Designing a minibinder against a Bacteroidota phage tail protein

The target, a phage tail protein from Bacteroidota or possibly one domain of it: MKKTILLSFISFILCSCTSENFYETQRYFNTDKESYNVGDEFELTIFIAPQKDEKEIRLYDNYKNLQISFSLINSEKGIHNGSWTKRSNEFLNDTSTTKFRITKKKPFKKSFTGIISETETEIIIEIPELNFSDGLPKSEFGANNKVRIHGLCDPIDPEIGASIEEFIEVKDIEIITI

The starting binder, 63 residues long: SERLAKFLYILGVIVEAFPRKLERTAEAREEYGLSDKEVEAAVDFKTDTFEEDLKNLMERFSQ

Co-folded model of the target and the binder:
């Protein structure tokens, strides 16, 4: 029996026989501004709030379960798709975690500082705490640019010891190149 | 035993969640316009996480 077929069969049976209360959170992110110049720092903040009164979550201390990308969208030039964070094996092999008790009044909140810089050919976006760096080609900037941030985060449920839900969010910002 | 029942419950949760995460990644591709490379990387990350979760579960209940 193929591995994929076996896993699908096991999942179907267990789903039929179990009552689940999957991890229920409200998750989003935001930036401190809607528009930035080259040379600016920016602040990216993630929020994780419980759907009910309170919840416990666990996150990797280096936030390796947070993935982001920056895409350049331009009405004349089209779309330059970003890449998810490419990270070192040393970074990915770190498994240290911290547990948080979150409430609606005190959601989990964490800000990451990003740096916008340039080379001769690229706009460079770095977020050192996430080991993130990527470049947007200057030649693909034009009129009415949007930089679209894709964010994906999988908090760990401490009781299960695994992430059972993820969020995927987008936010558009502007980077002014001139 | 209660320990075996807890192991099987957690195993069931992990095994059930994995295909749902893959399905959500595929849905997000169309909703948010993810590239083929972004989808592939997300699937690879989720697969690696699933394997790590199973390993951690086995270690947790090995004693």
């Amino acid at each position: 029996m193929k591995k994929t077929i076996l896993l699908s069969f096991i999942s179907f049976i267990l789903c039929s026989c179990t009552s689940e209360n999957f991890y229920e959170t409200q998750r989003y992110f935001n930036t401190d501004k809607e528009s930035y110049n080259v040379g600016d720092e920016f602040e990216l903040t993630i929020f994780i709030a419980p759907q009910k009164d309170e919840k416990e979550i666990r996150l990797y201390d280096n936030y390796k379960n947070l993935q982001i990308s920056f895409s350049l969208i331009n009405s004349e030039k089209g779309i330059h798709n970003g890449s998810w964070t490419k990270r070192s094996n040393e970074f990915l092999n770190d498994t240290s975690t911290t547990k948080f008790r979150i409430t609606k009044k005190k959601p989990f909140k964490k800000s990451f500082t990003g740096i916008i810089s340039e080379t001769e050919t690229e706009i460079i976006i770095e977020i050192p705490e996430l080991n993130f760096s990527d470049g947007l080609p200057k030649s693909e900037f034009g009129a009415n640019n949007k930089v679209r941030i894709h964010g994906l985060c999988d908090p760990i449920d401490p009781e299960i010891g695994a992430s059972i839900e993820e969020f995927i969010e987008v936010k558009d910002i502007e980077i002014i190149t001139i | 035993s209660e320990r075996l029942a807890k192991f099987l419950y957690i195993l069931g949760v992990i095994v059930e969640a994995f295909p749902r995460k893959l399905e959500r990644t595929a849905e997000a591709r169309e909703e948010y316009g993810l590239s083929d490379k972004e989808v592939e990387a997300a699937v690879d990350f989720k697969t690696d996480t699933f394997e790590e979760d199973l390993k951690n579960l086995m270690e947790r209940f090995s004693q």

The binder has two helices joined by a loop, and it lies across target strands carrying Q67, H150, L152 and V170 and a target loop running from E159 to E166. The site mixes hydrophobic side chains with polar and acidic ones. Every structure and outcome described here is a computed prediction, and none comes from an experiment. Each variant is made from the best design so far, called the parent, and is compared with it.

1. What happens with D to G at position 48 and D to N at position 53? Both sit in the binder's second helix, where D48 has no lasting contact with the target and D53 rests against target A162. The variant is a poorer predicted binder, and the parent stays. It cannot be placed reliably on the target, so its contacts are unknown. Glycine may loosen the helix, but neither replacement is tested alone here.

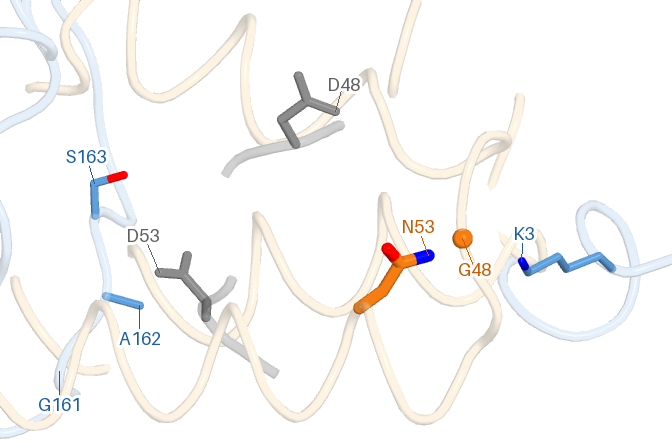
D to N at position 53 and D to G at position 48, overlaid on the parent's pose near target K3, G161, A162 and S163, with old side chains gray, new ones orange and target residues blue. In every panel, a dashed line is a polar contact in that particular model; the discussion ignores those that don't recur across predictions.

2. What about K to L at position 6, together with D to G at position 48? Neither K6, in the binder's first helix, nor D48 holds a steady contact with the target. Predicted binding is weaker, and both replacements are dropped. Again no dependable pose emerges. The glycine shared with variant 1 is a reasonable suspect, since a flexible backbone can cost a helix stability even away from the interface.

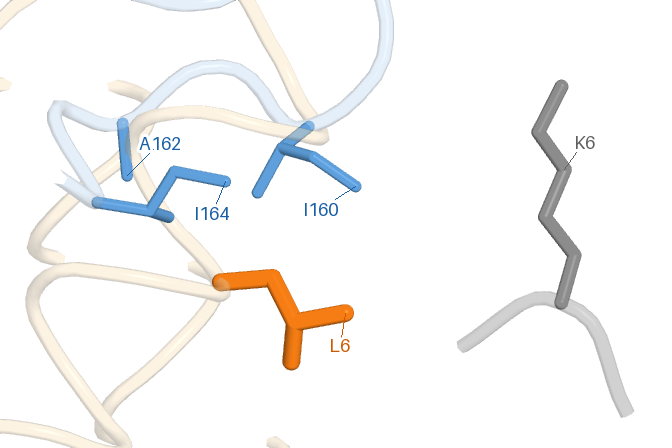
K to L at position 6, overlaid on the parent's pose, with target I160, A162 and I164.

3. How does the binder fare with A to S at position 42 and E to K at position 52? In its second helix, A42 grazes target L152 and E52 has no regular partner. This variant is inferior by the score and is set aside. Its placement is uncertain, so contacts offer no explanation. The charge reversal is the larger chemical change, though that alone does not establish it as the cause.

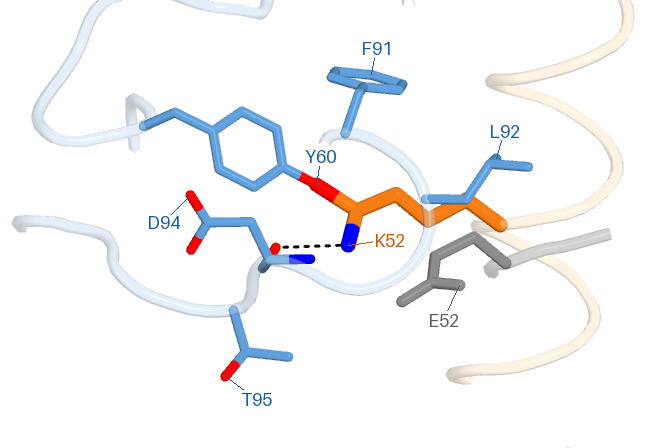
E to K at position 52, with target Y60, F91, L92, D94 and T95.

4. What follows from E to I at position 16 and Y to E at position 32? Both are in the binder's first helix, E16 lying against target C15 and F22, and Y32 against target V170. Predicted affinity is lower, so the parent stands. No bound arrangement is trustworthy. One possibility is that glutamate makes a poor substitute for an aromatic ring beside a hydrophobic valine.

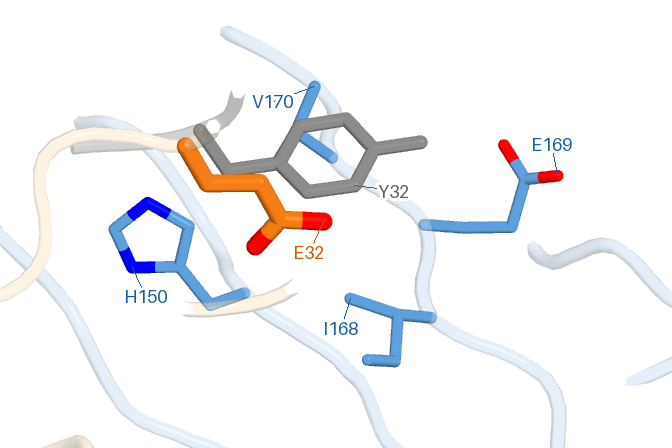
Y to E at position 32, overlaid on the parent's pose, with target H150, I168, E169 and V170.

5. What does T to I at position 25 do alone? T25, in the binder's first helix, only brushes target E166. In this parent the replacement is predicted to be harmful, and it is not kept. Isoleucine trades a hydroxyl for more hydrocarbon, but without a reliable pose there are no contacts to show why that matters here.

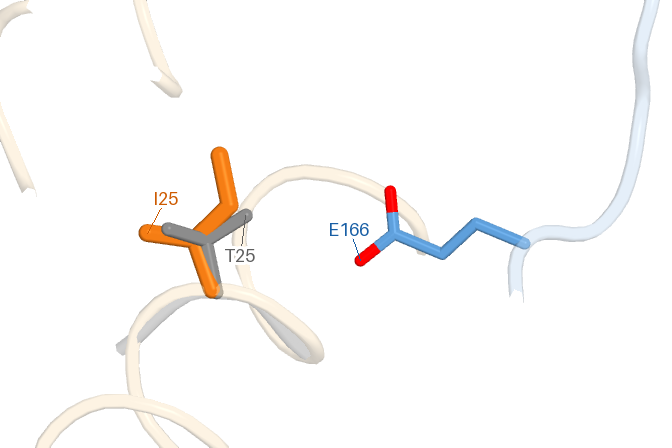
T to I at position 25, overlaid on the parent's pose, with target E166.

6. And S to N at position 35? S35 lies in the binder's connecting loop, against target N81. The result is a poorer predicted binder, leaving the starting design as parent. Where the variant sits is unresolved. The larger amide may fit the turn less well, although no contact confirms this.

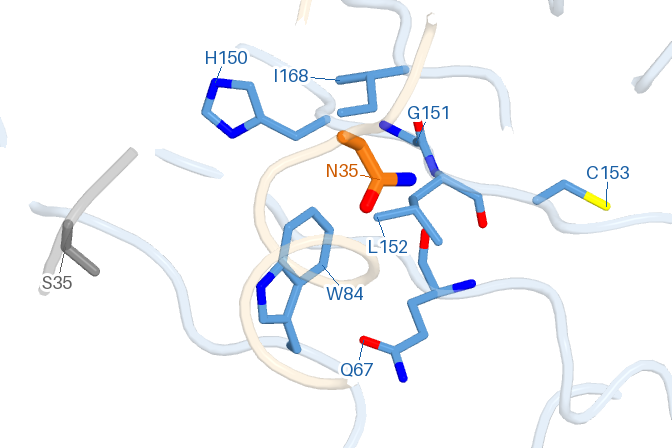
S to N at position 35, overlaid on the parent's pose, with target residues including Q67, W84, H150 and L152.

7. What comes of pairing A to S at position 42 with K to A at position 46? In the binder's second helix, A42 lightly touches target L152, and K46 forms a salt bridge with target E166. Predicted binding is far stronger, and the variant becomes the parent. The binder shifts, its S42 hydrogen-bonding to target H150 and its A46 just reaching target D154 and E166. Binder K21 gains a salt bridge with target D154 and contact with target E166, while binder R24 hydrogen-bonds to the backbone of target I168. Removing the long lysine may let the helices settle differently, with serine supplying a compact partner for the histidine. The credit cannot be divided, and variant 3 shows that this serine does not guarantee a gain.

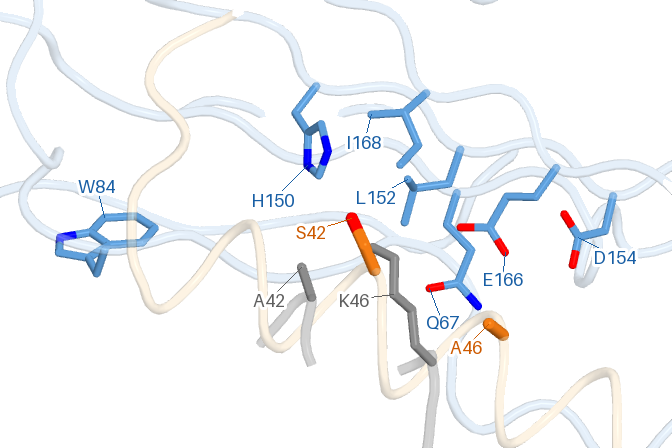
A to S at position 42 and K to A at position 46, with target residues including H150, L152, D154 and E166.

8. What is the effect of D to N at position 53 by itself? In the new parent, binder D53 touches target A162 and hydrogen-bonds to the backbone of target S163. The replacement is predicted to be helpful and is carried forward. N53 keeps both interactions and also lies against target S163. Elsewhere, binder L8 meets target F9 and binder V13 meets target I164, while binder E52 loses a salt bridge with target K64. A neutral amide probably suits this acidic loop better than a carboxylate of similar size. Variant 1 has the same replacement, but in a different parent and accompanied by a glycine.

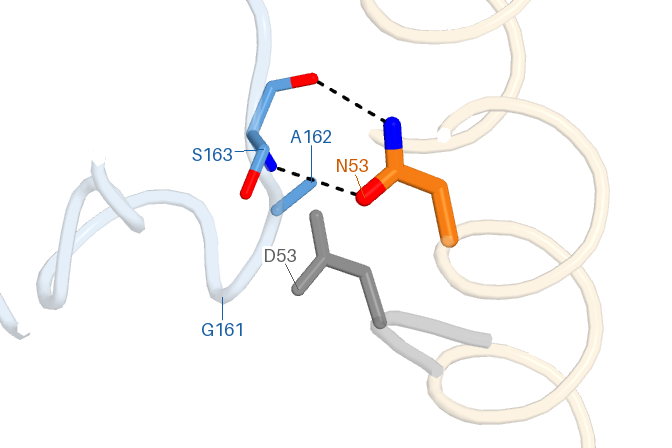
D to N at position 53, with target G161, A162 and S163.

9. How do E to D at position 38 and N to Y at position 53 compare with the parent? Binder E38, in the second helix, hydrogen-bonds to target S71 and H80 and leans on target H150, while binder N53 touches target A162 and S163 and bonds to the latter's backbone. Predicted affinity is much lower, and neither replacement is kept. In a shifted pose, D38 rests on target W84, and Y53 keeps its neighbours but lacks the hydrogen bond. Binder K21 also loses its bond to target S163, and gains such as a salt bridge from binder K6 to target E159 do not compensate. The shorter acid may lack reach, and the ring may be too bulky for the loop.

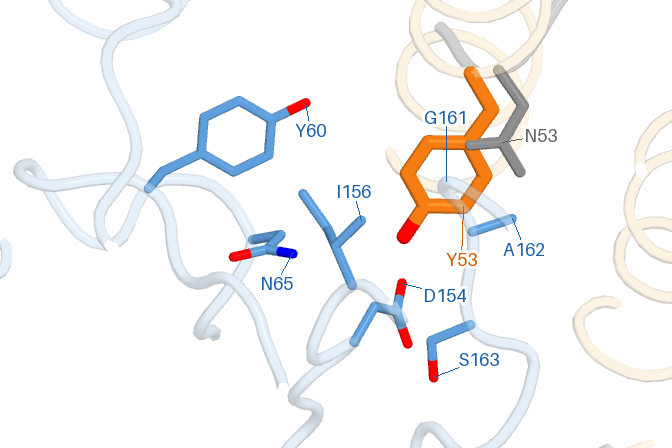
N to Y at position 53, with target residues including Y60, D154, A162 and S163.

10. What if R to Y at position 24 accompanies F to G at position 45? R24, in the binder's first helix, skims target E166 and I168. F45, in its second, nestles among target N65, Q67, L152, C153, D154 and E166. This is a far poorer predicted binder, so the parent remains. No credible pose is found. Glycine would remove a well-surrounded ring and could weaken the helix, which makes it the likelier cause, though the tyrosine may contribute.

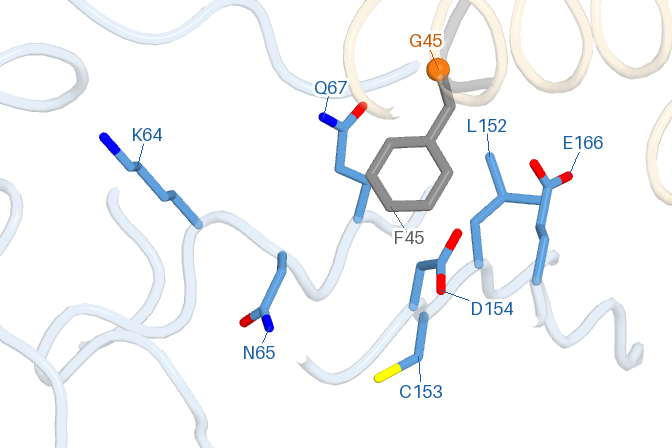
F to G at position 45, overlaid on the parent's pose, with target K64, N65, Q67, L152, C153, D154 and E166.

11. Where do E to L at position 16 and Y to N at position 32 lead? Binder E16 touches target C17, while binder Y32 lies against target E169 and V170 and has a backbone hydrogen bond with target R148. Together the replacements are predicted to be harmless but bring no clear gain, and the parent is retained. The pose moves, leaving L16 without a steady partner, while N32 keeps the backbone bond and the contact with target V170. Binder T25 gains contact with target I168, and binder L8 leaves target F9. Neither original side chain seems essential in this parent, perhaps in part because a backbone bond can survive a change of side chain.

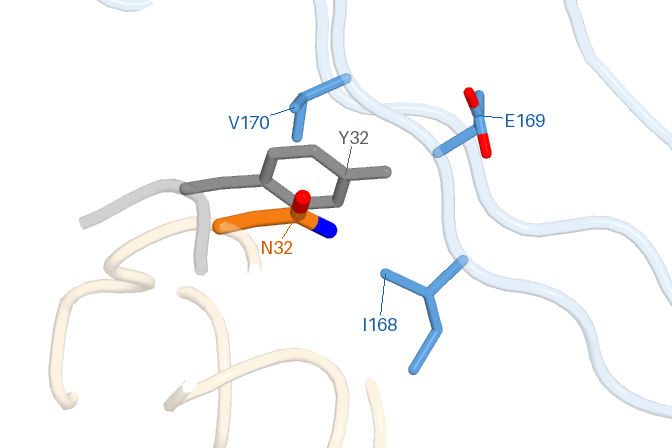
Y to N at position 32, with target I168, E169 and V170.

12. How does the first helix respond to I to E at position 10 and A to P at position 17? Binder I10 makes glancing contact with target I160, and binder A17 sits against target I164. The variant is far inferior by the score and is discarded. Its position on the target cannot be established. Proline lacks the backbone hydrogen that a helix needs and may distort this one, while glutamate could bring an unwelcome charge near the acidic target loop.

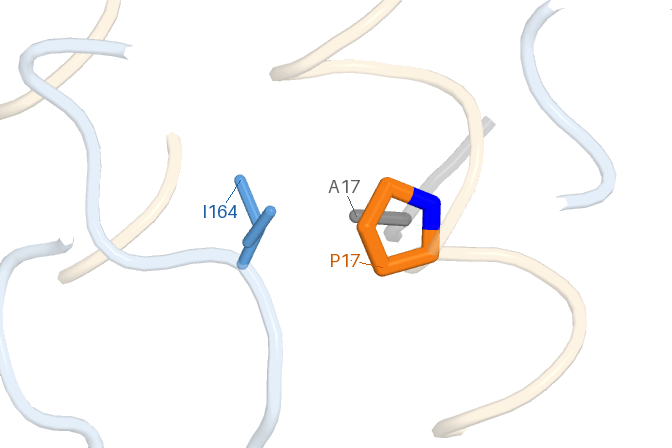
A to P at position 17, overlaid on the parent's pose, with target I164.

13. What results from E to S at position 16 and S to W at position 42? Binder E16 contacts target C17, and in this parent binder S42 sits at the edge of contact with target H150, L152, E166 and I168. Predicted binding is much weaker, and the parent is unchanged. Binder S16 finds no steady partner, while W42 presses against target W84, H150 and I168. The binder moves, losing contact with target F9 and the links from its I14 to target A162 and its Y32 to target R148. Since position 16 tolerates losing its contact in variant 11, the likelier problem is a tryptophan that forces the binder out of place.

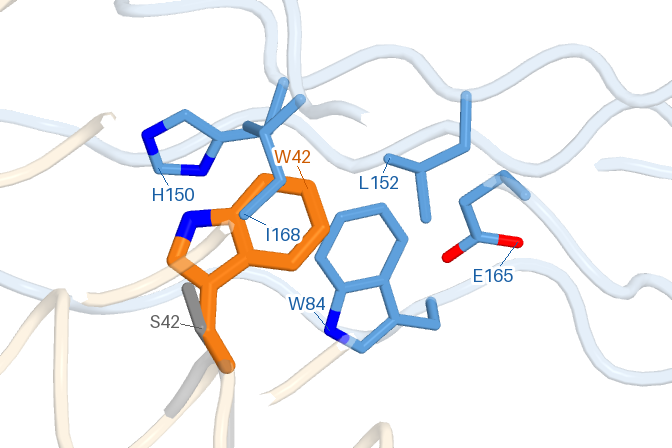
S to W at position 42, with the parent overlaid on the variant's pose beside target W84, H150, L152, E165 and I168.

14. What happens when T to I at position 25 is combined with E to D at position 52? Binder T25 brushes target E166 and I168, and binder E52 hydrogen-bonds to target Y60. Predicted affinity is higher, and this variant becomes the parent. I25 now rests on target I168, and D52 keeps the hydrogen bond while adding a salt bridge with target K64. Binder A46 gains a backbone hydrogen bond with target E166, and binder L8 loses contact with target F9. The hydrophobic contact, the charge pair or both could account for the gain. The contrast with variant 5 suggests that the isoleucine's effect may depend on the pose or on the accompanying replacements.

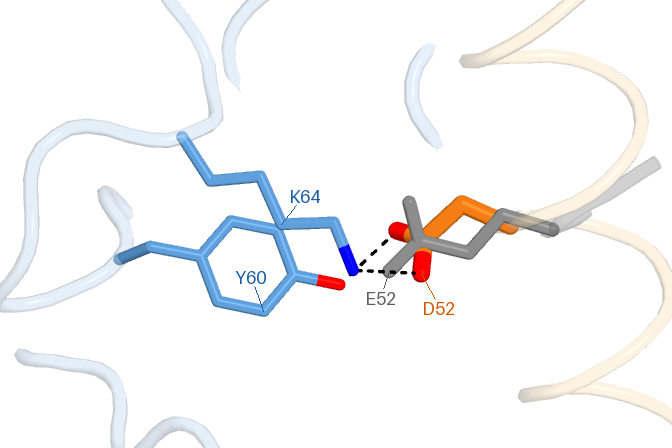
E to D at position 52, with target Y60 and K64.

15. What does I to D at position 25 do alone? Binder I25 lies against target I168. The replacement is predicted to be very harmful, so isoleucine stays. No reliable complex emerges. Aspartate probably gives up the hydrophobic contact while placing a negative charge near target E166, and it is also less favorable in a helix.

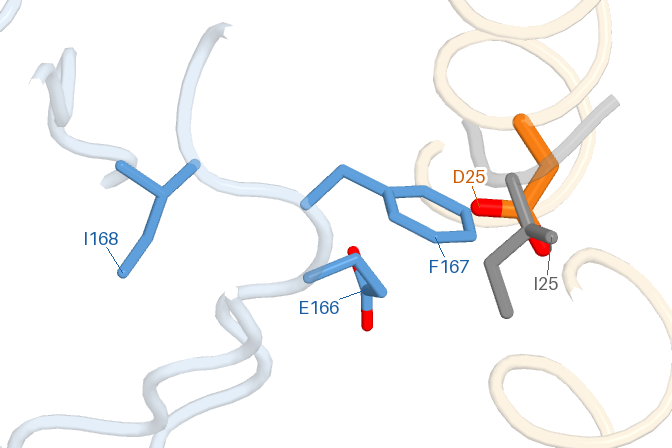
I to D at position 25, with target E166, F167 and I168.

16. How about S to A at position 42 with N to D at position 56? In the binder's second helix, S42 hydrogen-bonds to target H150 and N56 to target Y60. The variant is a poorer predicted binder and is not adopted. A42 touches target L152 instead, D56 only grazes target Y60, and binder D52 also loses its bond to that tyrosine. The missing hydrogen bonds plausibly explain the decline, though each replacement's share is unknown.

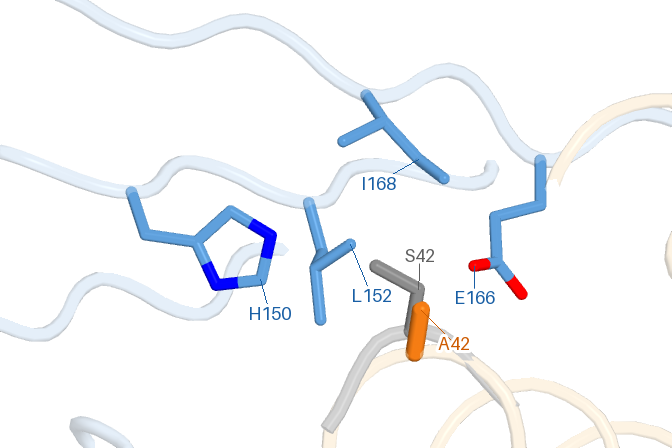
S to A at position 42, with target H150, L152, E166 and I168.

The best design overall is variant 14: SERLAKFLYILGVIVEAFPRKLERIAEAREEYGLSDKEVEASVDFATDTFEDNLKNLMERFSQ

It is a far better predicted binder than the starting design, and its interface is modelled with confidence. It carries T to I at position 25, A to S at position 42, K to A at position 46, E to D at position 52 and D to N at position 53.

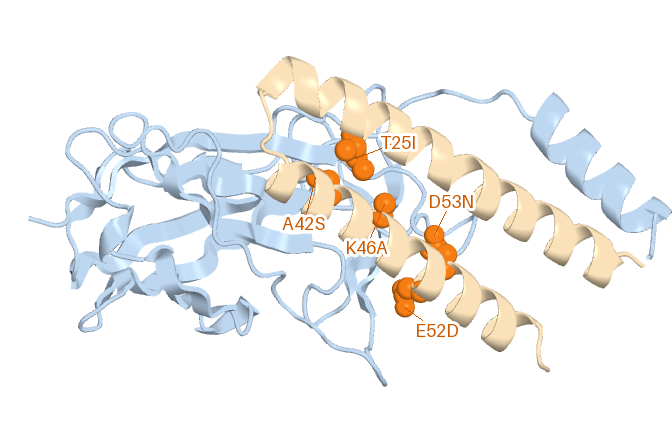
The whole final complex, with the target pale blue, the binder pale orange and the side chains that differ from the start as orange spheres.

What, then, does this target want from a binder? Along the first helix, the predictions favor hydrophobic side chains, with binder V13, I14 and A17 against target A162 and I164, and binder I25 and A28 against target I168. Between these groups, binder K21 supplies a positive charge for target D154.

Along the second helix, they favor a well-surrounded aromatic ring at binder position 45, with small residues nearby: serine at 42 for target H150, and alanine at 46. Polar side chains complete the modelled interface, with binder E38 reaching target R148, binder D52 pairing with target K64 and Y60, and the binder's neutral amides N53 and N56 bonding to the target's S163 backbone and Y60 respectively.

The predictions disfavor aspartate at binder position 25 and, at least in the starting design, asparagine at 35. With less certainty, because the replacements come in pairs, they also argue against bulky rings at 42 or 53, a shorter acid at 38, an acid at 56, loss of the ring at 45, and glycine or proline within the helices.